Our target was a bacterial protein annotated as an antibiotic biosynthesis monooxygenase. The site was a helical surface, part greasy and part charged, together with a neighbouring strand.

The target sequence was: MIHVTATAYIVKGRRQEFIREFNANIPNVLTEKGCIQYIPTVDLVSGIERQIPPEEDTVVIIEQWKTIEDLEKHLVAPHMLEYRERVKDLVRSAELRITTSQLNSENA

We began with this nanobody, numbered sequentially along its chain: QVQLVESGGGLVQAGGSLRLSCAASGSSFPPLVMGWYRQAPGKQRELVAAIPILGYINYADSVKGRFTLSRDNAKNTVYLQMNSLKPEDTAVYYCNVLLRRDYWGQGTQVTVSS

The two are predicted to dock like this:
């Protein structure tokens, strides 16, 4: 079980445009083998002290994949390569945090 | 600053072979995805082949069986071995790498004469 937190840094003022393009691709991603979760999110102003400061021009994508091989195939899927072209002028950069589940490591 | 250095293009007769290479300098991390696109005059740029870090390769249908993509992560370099070349393979070939953002090469001309 692979968890991905992808932070996309968006060109100022174009976040809603990016989210529209991202949402248009979600149905394609959800049909991929091993895709469990694929959700765009934005920072919520919560008032909770431990929250890092909300950022205006970011989108945090919350992902879950069955295996690392499924994630690797996702990165080169035809719809993902087309999506990258559609958003190339909207995204300044992105960072990935890729973690593996420890939920069943003690109970298996 | 990330820079892409492309090489290996040129003129070749139909049935011949070429090997393209592209080195990504200015990054200490292997690119998430490396690959090649091509654009013939008057046509849209199209995927040729792309490879992520663990090596699953997506090839365009038009090149399957003739082209082989590989990467050397220690050198941040991607290679495209092009065999059994056809006149319709004539295009400018662009290296593409995905790090924190997409980077594109300046392009290298491949011309296949009949």
């Amino acid at each position: 079980m692979i968890h991905v937190t992808a932070t996309a840094y968006i060109v100022k003022g174009r976040r809603q445009e990016f989210i529209r393009e991202f949402n248009a691709n979600i149905p394609n991603v959800l049909t991929e083998k091993g895709c469990i979760q694929y959700i765009p999110t934005v920072d919520l102003v919560s008032g909770i002290e431990r929250q890092i400061p909300p950022e205006e021009d970011t989108v945090v994508i919350i992902e879950q994949w069955k295996t690392i091989e499924d994630l690797e195939k996702h990165l080169v899927a035809p719809h993902m390569l087309e999506y990258r072209e559609r958003v190339k002028d909207l995204v300044r950069s992105a960072e990935l945090r890729i973690t593996t589940s420890q939920l069943n490591s003690e109970n298996a | 600053q990330v820079q892409l250095v492309e090489s290996g293009g040129g003129l070749v007769q139909a049935g011949g072979s070429l090997r393209l290479s592209c080195a990504a300098s200015g990054s200490s991390f292997p690119p998430l995805v490396m690959g090649w696109y091509r654009q013939a005059p008057g046509k849209q740029r199209e995927l040729v082949a792309a490879i992520p870090i663990l090596g699953y390769i997506n090839y365009a249908d038009s090149v399957k069986g003739r082209f082989t993509l590989s990467r050397d992560n220690a050198k941040n370099t991607v290679y495209l071995q092009m065999n059994s070349l056809k006149p319709e393979d004539t295009a400018v070939y662009y290296c593409n790498v995905l790090l924190r953002r997409d980077y594109w090469g300046q392009g290298t001309q491949v011309t296949v004469s009949s």

Every structure and binding outcome here came from computer prediction, and none was measured. At the start, the binder's CDR2 lay against the target's helix around E72 and V76, CDR1 reached L75, and CDR3 met R84 and the strand at A94 and E95. Each variant was built on the best design so far, the incumbent. Replacements always refer to the binder.

With L32I/Y56N in place, the binder appeared in the prediction to fall far behind the incumbent. In CDR1, L32 had rested against the target's L75 and L96, while Y56 in CDR2 covered K73 and V76. The variant had no reliable docking, perhaps because asparagine could not replace the ring's broad surface.

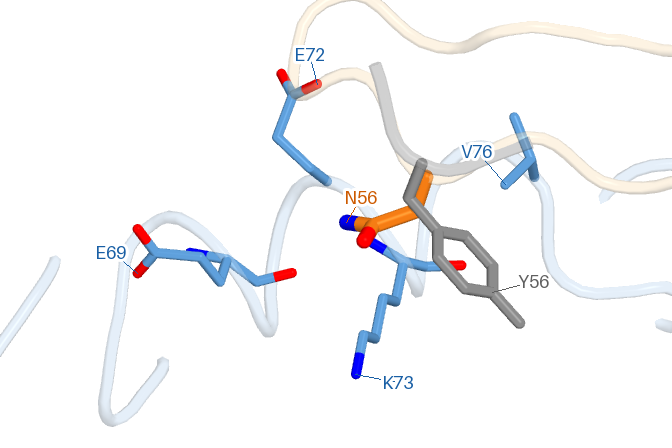
Y56N is overlaid on the earlier pose, old side chain gray and new orange, with target E69, E72, K73 and V76 in blue. The close-ups each come from a single predicted structure, whose polar contacts are dashed; the description keeps to bonds found in a majority of the models.

P52S/N58K made predicted binding much weaker. The binder's P52 had nestled against target E72, L75 and V76, and N58 had hydrogen-bonded to the backbone of V76. No dependable pose emerged, so we could not tell which CDR2 change mattered.

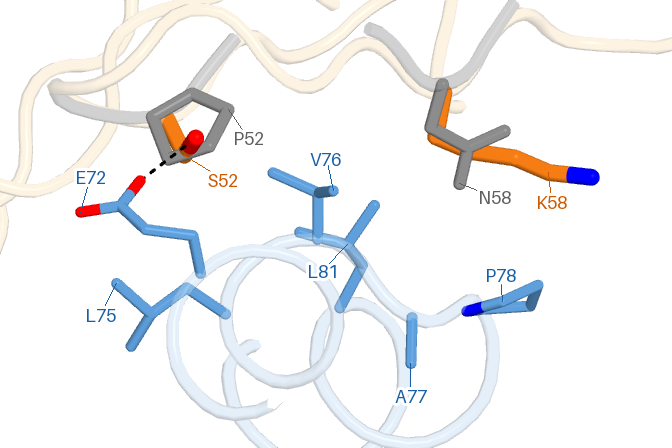
P52S/N58K is shown with target E72, L75, V76 and P78.

Relative to the incumbent, L32Y/L98I made the modelled interaction far weaker. These binder leucines had met target L75 and L96 from CDR1, and R84 from CDR3. Extra bulk or altered branching may have spoiled the fit, but the pose was too uncertain to say.

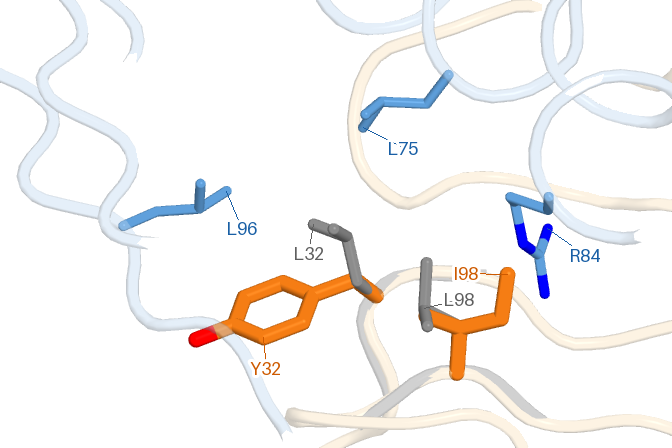
L32Y/L98I is overlaid on the earlier pose beside target L75, R84 and L96.

The P52S/I57K variant was predicted to bind more strongly than the incumbent. Where proline had offered only nonpolar contact, the serine hydroxyl hydrogen-bonded to target E72. Position 57, previously uninvolved, now grazed V76. The binder's N58 gave up its bond to V76 and settled against L81, while framework Y37 reached target E85. Serine was evidently acceptable, casting suspicion on the earlier N58K. We carried both replacements forward.

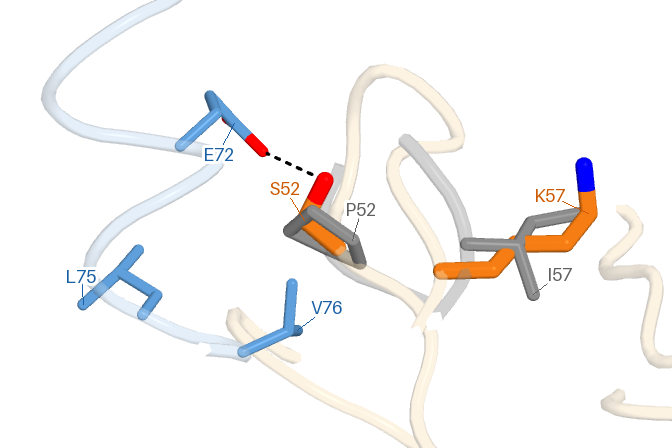
P52S/I57K is shown with target E72, L75 and V76.

The binder with Y56F/N58E was computed to outbind the new incumbent. Like the tyrosine, F56 lay along target E69, E72 and K73, so the hydroxyl seemed dispensable. E58 kept the asparagine's contacts with target P78 and L81, and binder Y37 left E85. These contacts did not explain the gain, but the pair joined the incumbent.

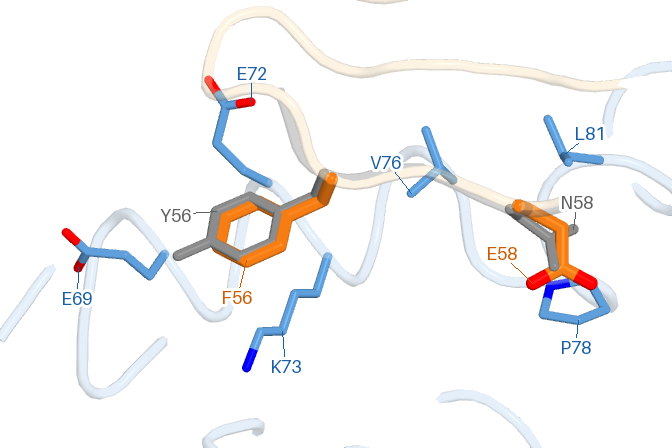
Y56F/N58E is shown with target E69, E72, K73, P78 and L81.

With S28T/D102T, the binder appeared to underperform the incumbent in the model. Position 28 had no lasting target contact either way. In CDR3, neutral threonine could not keep D102's salt bridge to target R84, and binder N96 lost its hydrogen bond to that arginine too. Those losses may have contributed, despite new contacts with target E85 and S93.

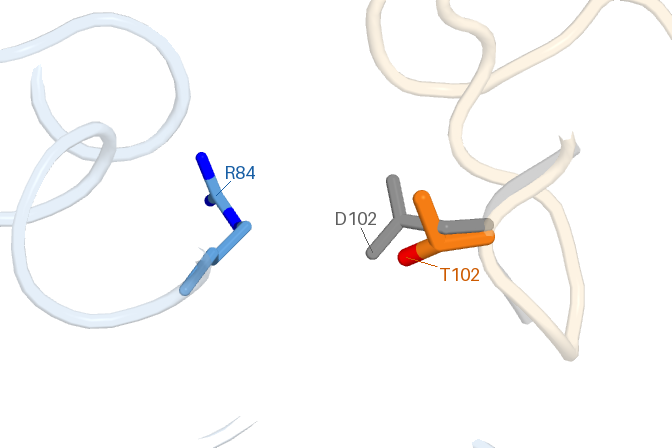
D102T is shown with target R84.

L32F/R100Q made computed binding far weaker, leaving no trustworthy pose. By now L32 only brushed target L75 and L96, whereas R100 in CDR3 made a backbone hydrogen bond with target A94 and a salt bridge with E95. Glutamine lacked the charge for that bridge, though the bulky phenylalanine could also have been responsible.

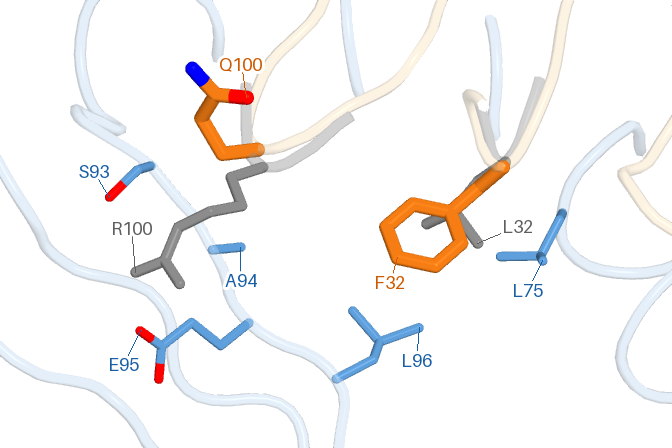
L32F/R100Q is shown with target L75, A94, E95 and L96.

Against the incumbent, S28T/L32D left the predicted interaction about the same. T28 stayed out of the interface, and D32 skimmed target L75 much as leucine had. Tolerance of a charge suggested that position 32 was peripheral in this pose. We kept the incumbent.

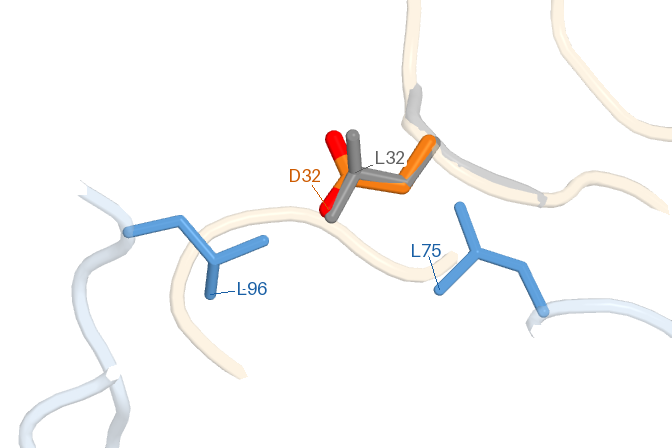
L32D is shown with target L75 and L96.

The A50V/S52R variant was expected to bind much less strongly than the incumbent. Both original CDR2 residues were small, with A50 against target L81 and S52 bonded to E72. Arginine might have seemed a natural partner for glutamate, but no credible pose formed. Perhaps there was no room for larger side chains.

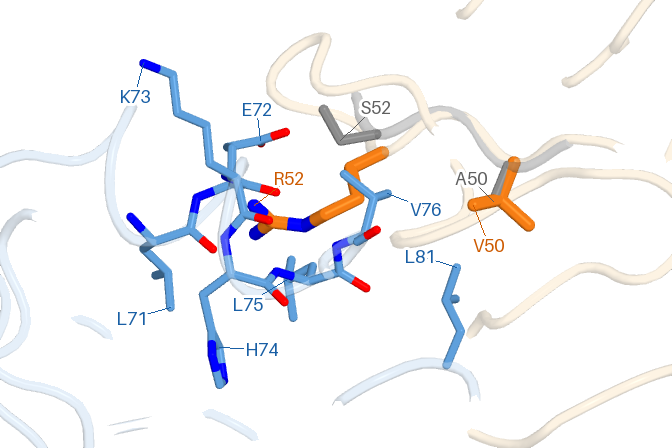
A50V/S52R is overlaid on the earlier pose near target E72, L75, V76 and L81.

The binder carrying L98Y/R100Y fell far short of the incumbent in predicted binding. Y98 still leaned on target R84, and Y100 lay along R92, S93 and A94. However, position 100 lost both its backbone bond to A94 and its salt bridge to E95, and binder E58 left L81. Aromatic contact seemed a poor substitute for that polar pairing.

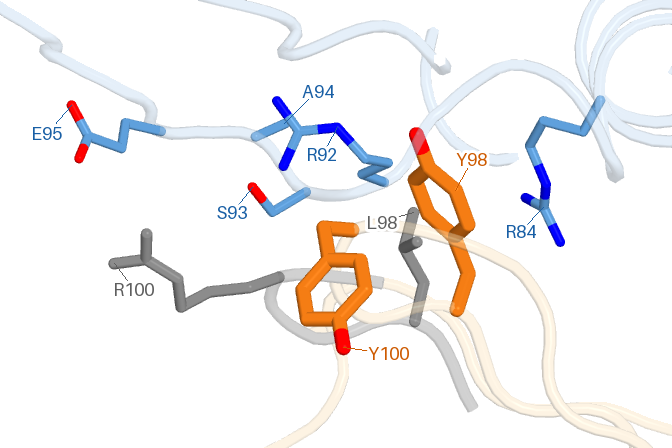
L98Y/R100Y is shown with target R84, R92, S93, A94 and E95.

With F29S/I53R in place, the binder appeared in the model to outbind the incumbent. Position 29 in CDR1 had no steady contact before or after. In CDR2, R53 kept isoleucine's backbone hydrogen bond to target E72 and added a salt bridge to the same glutamate. That was the likelier source of the gain, although neither replacement was tested alone. This became the incumbent.

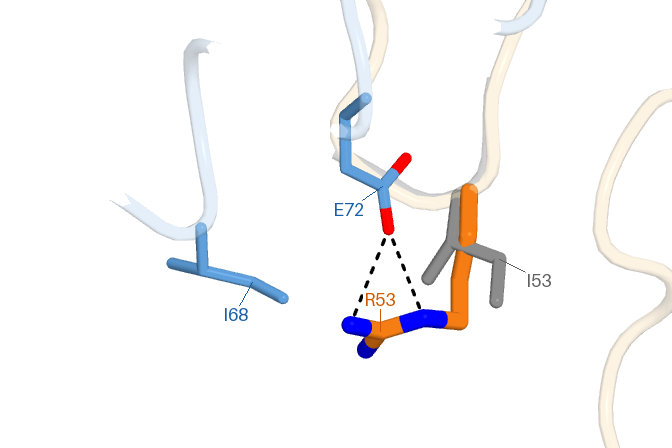
I53R is shown with target I68 and E72.

L32D/R101H made modelled binding much weaker. D32 lost leucine's faint target contacts. In CDR3, R101 had brushed target R92 and S93, but histidine turned to R84 and K88. Meanwhile binder R100 lost its backbone bond to A94 and its close fit against E95, and N96 released R84, suggesting that the loop had shifted.

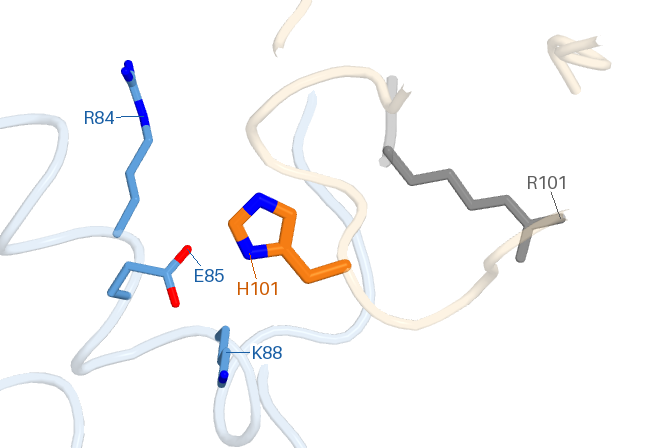
R101H is shown near target R84, E85 and K88, with the old binder overlaid on the new pose.

Compared with the incumbent, R101H/D102T made the computed interaction neither stronger nor weaker overall. Here H101 hydrogen-bonded to the backbone of target R92 and rested on S93, while R100 held its place. That closer grip on the strand may have offset the loss of the bonds from D102 and N96 to target R84. The incumbent stayed.

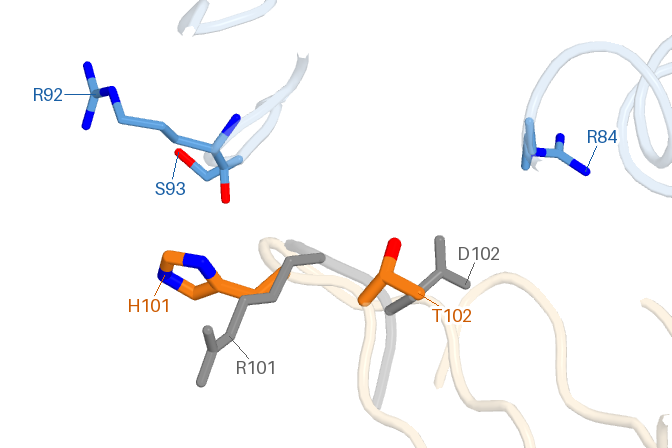
R101H/D102T is shown with target R84, R92 and S93.

The S28T/R101H variant was predicted to bind far less strongly than the incumbent. Neither new residue held a steady target contact. Again binder N96 released R84, and R100 lost its backbone bond to A94 and its fit against E95. Across the histidine variants, the outcome seemed to follow whether R100 stayed seated, though the contacts did not reveal why it sometimes slipped.

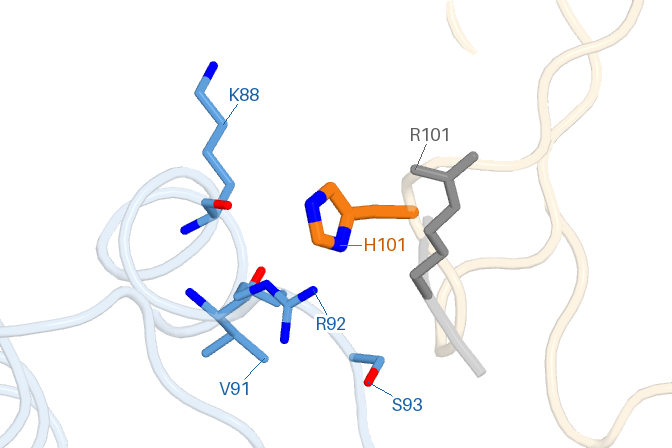
R101H is shown near target K88, V91, R92 and S93.

The binder with V33I/S52R was modelled as greatly underperforming the incumbent. V33 in CDR1 had fitted against target L75 and V76, and S52 had bonded to E72. As in the other R52 variant, no convincing pose emerged. Crowding at position 52 was a plausible cause, though neither variant isolated it.

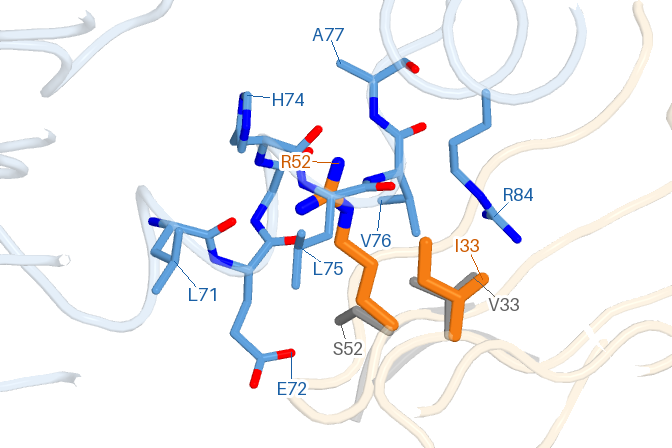
V33I/S52R is overlaid on the earlier pose near target E72, L75 and V76.

With V33L/L54F, the binder appeared in the prediction to trail the incumbent badly. F54 preserved leucine's contacts with target I68 and E72, backbone bond included. L33 kept L75 but traded V76 for R84, while binder L98 lost R84 and S52 sat less snugly on E72. The longer side chain at 33 may have disturbed its neighbours.

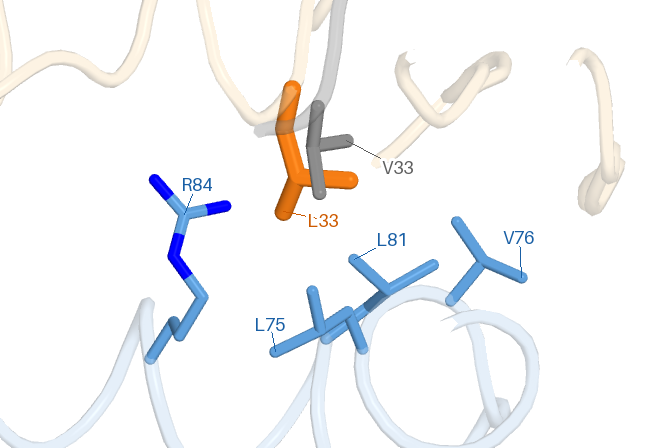
V33L is shown with target L75, V76, L81 and R84.

The best design overall therefore carried F29S/P52S/I53R/Y56F/I57K/N58E. It had a confidently modelled interface and was predicted to bind far better than the start.

Its sequence was: QVQLVESGGGLVQAGGSLRLSCAASGSSSPPLVMGWYRQAPGKQRELVAAISRLGFKEYADSVKGRFTLSRDNAKNTVYLQMNSLKPEDTAVYYCNVLLRRDYWGQGTQVTVSS

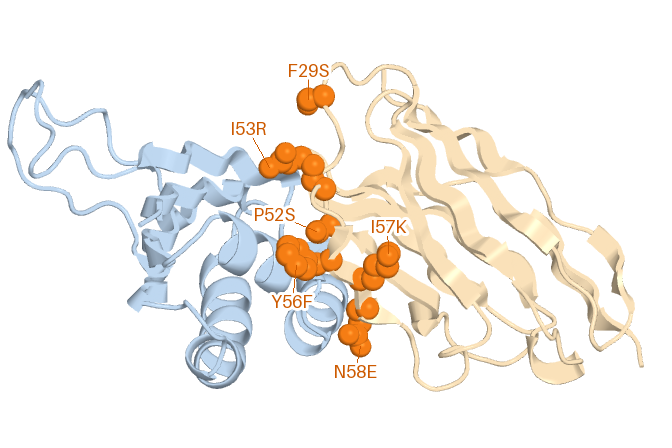
The final complex shows the target in pale blue and the binder in pale orange, with side chains changed from the start as orange spheres.

So what did this target want? At target E72, the predictions favored a small hydrogen-bonding serine at binder position 52, arginine at 53, and backbone bonds from 53 and 54. Nearby, L54 covered target I68, and an aromatic ring at 56 lay along E69, E72 and K73. The target's greasy patch of L75, V76, P78 and L81 suited the binder's compact V33 and A50, along with L47 and E58.

In CDR3, the predictions favored R100 holding the backbone of target A94 and the charge of E95. The binder's N96, L98 and D102 gathered around target R84, although losing the polar bonds there was tolerated once, when H101 gripped the strand. Since replacements came in pairs, individual blame remained uncertain, but the patterns to avoid were added bulk at binder positions 32, 33, 50 and 52, and anything that unseated R100 from the target's strand.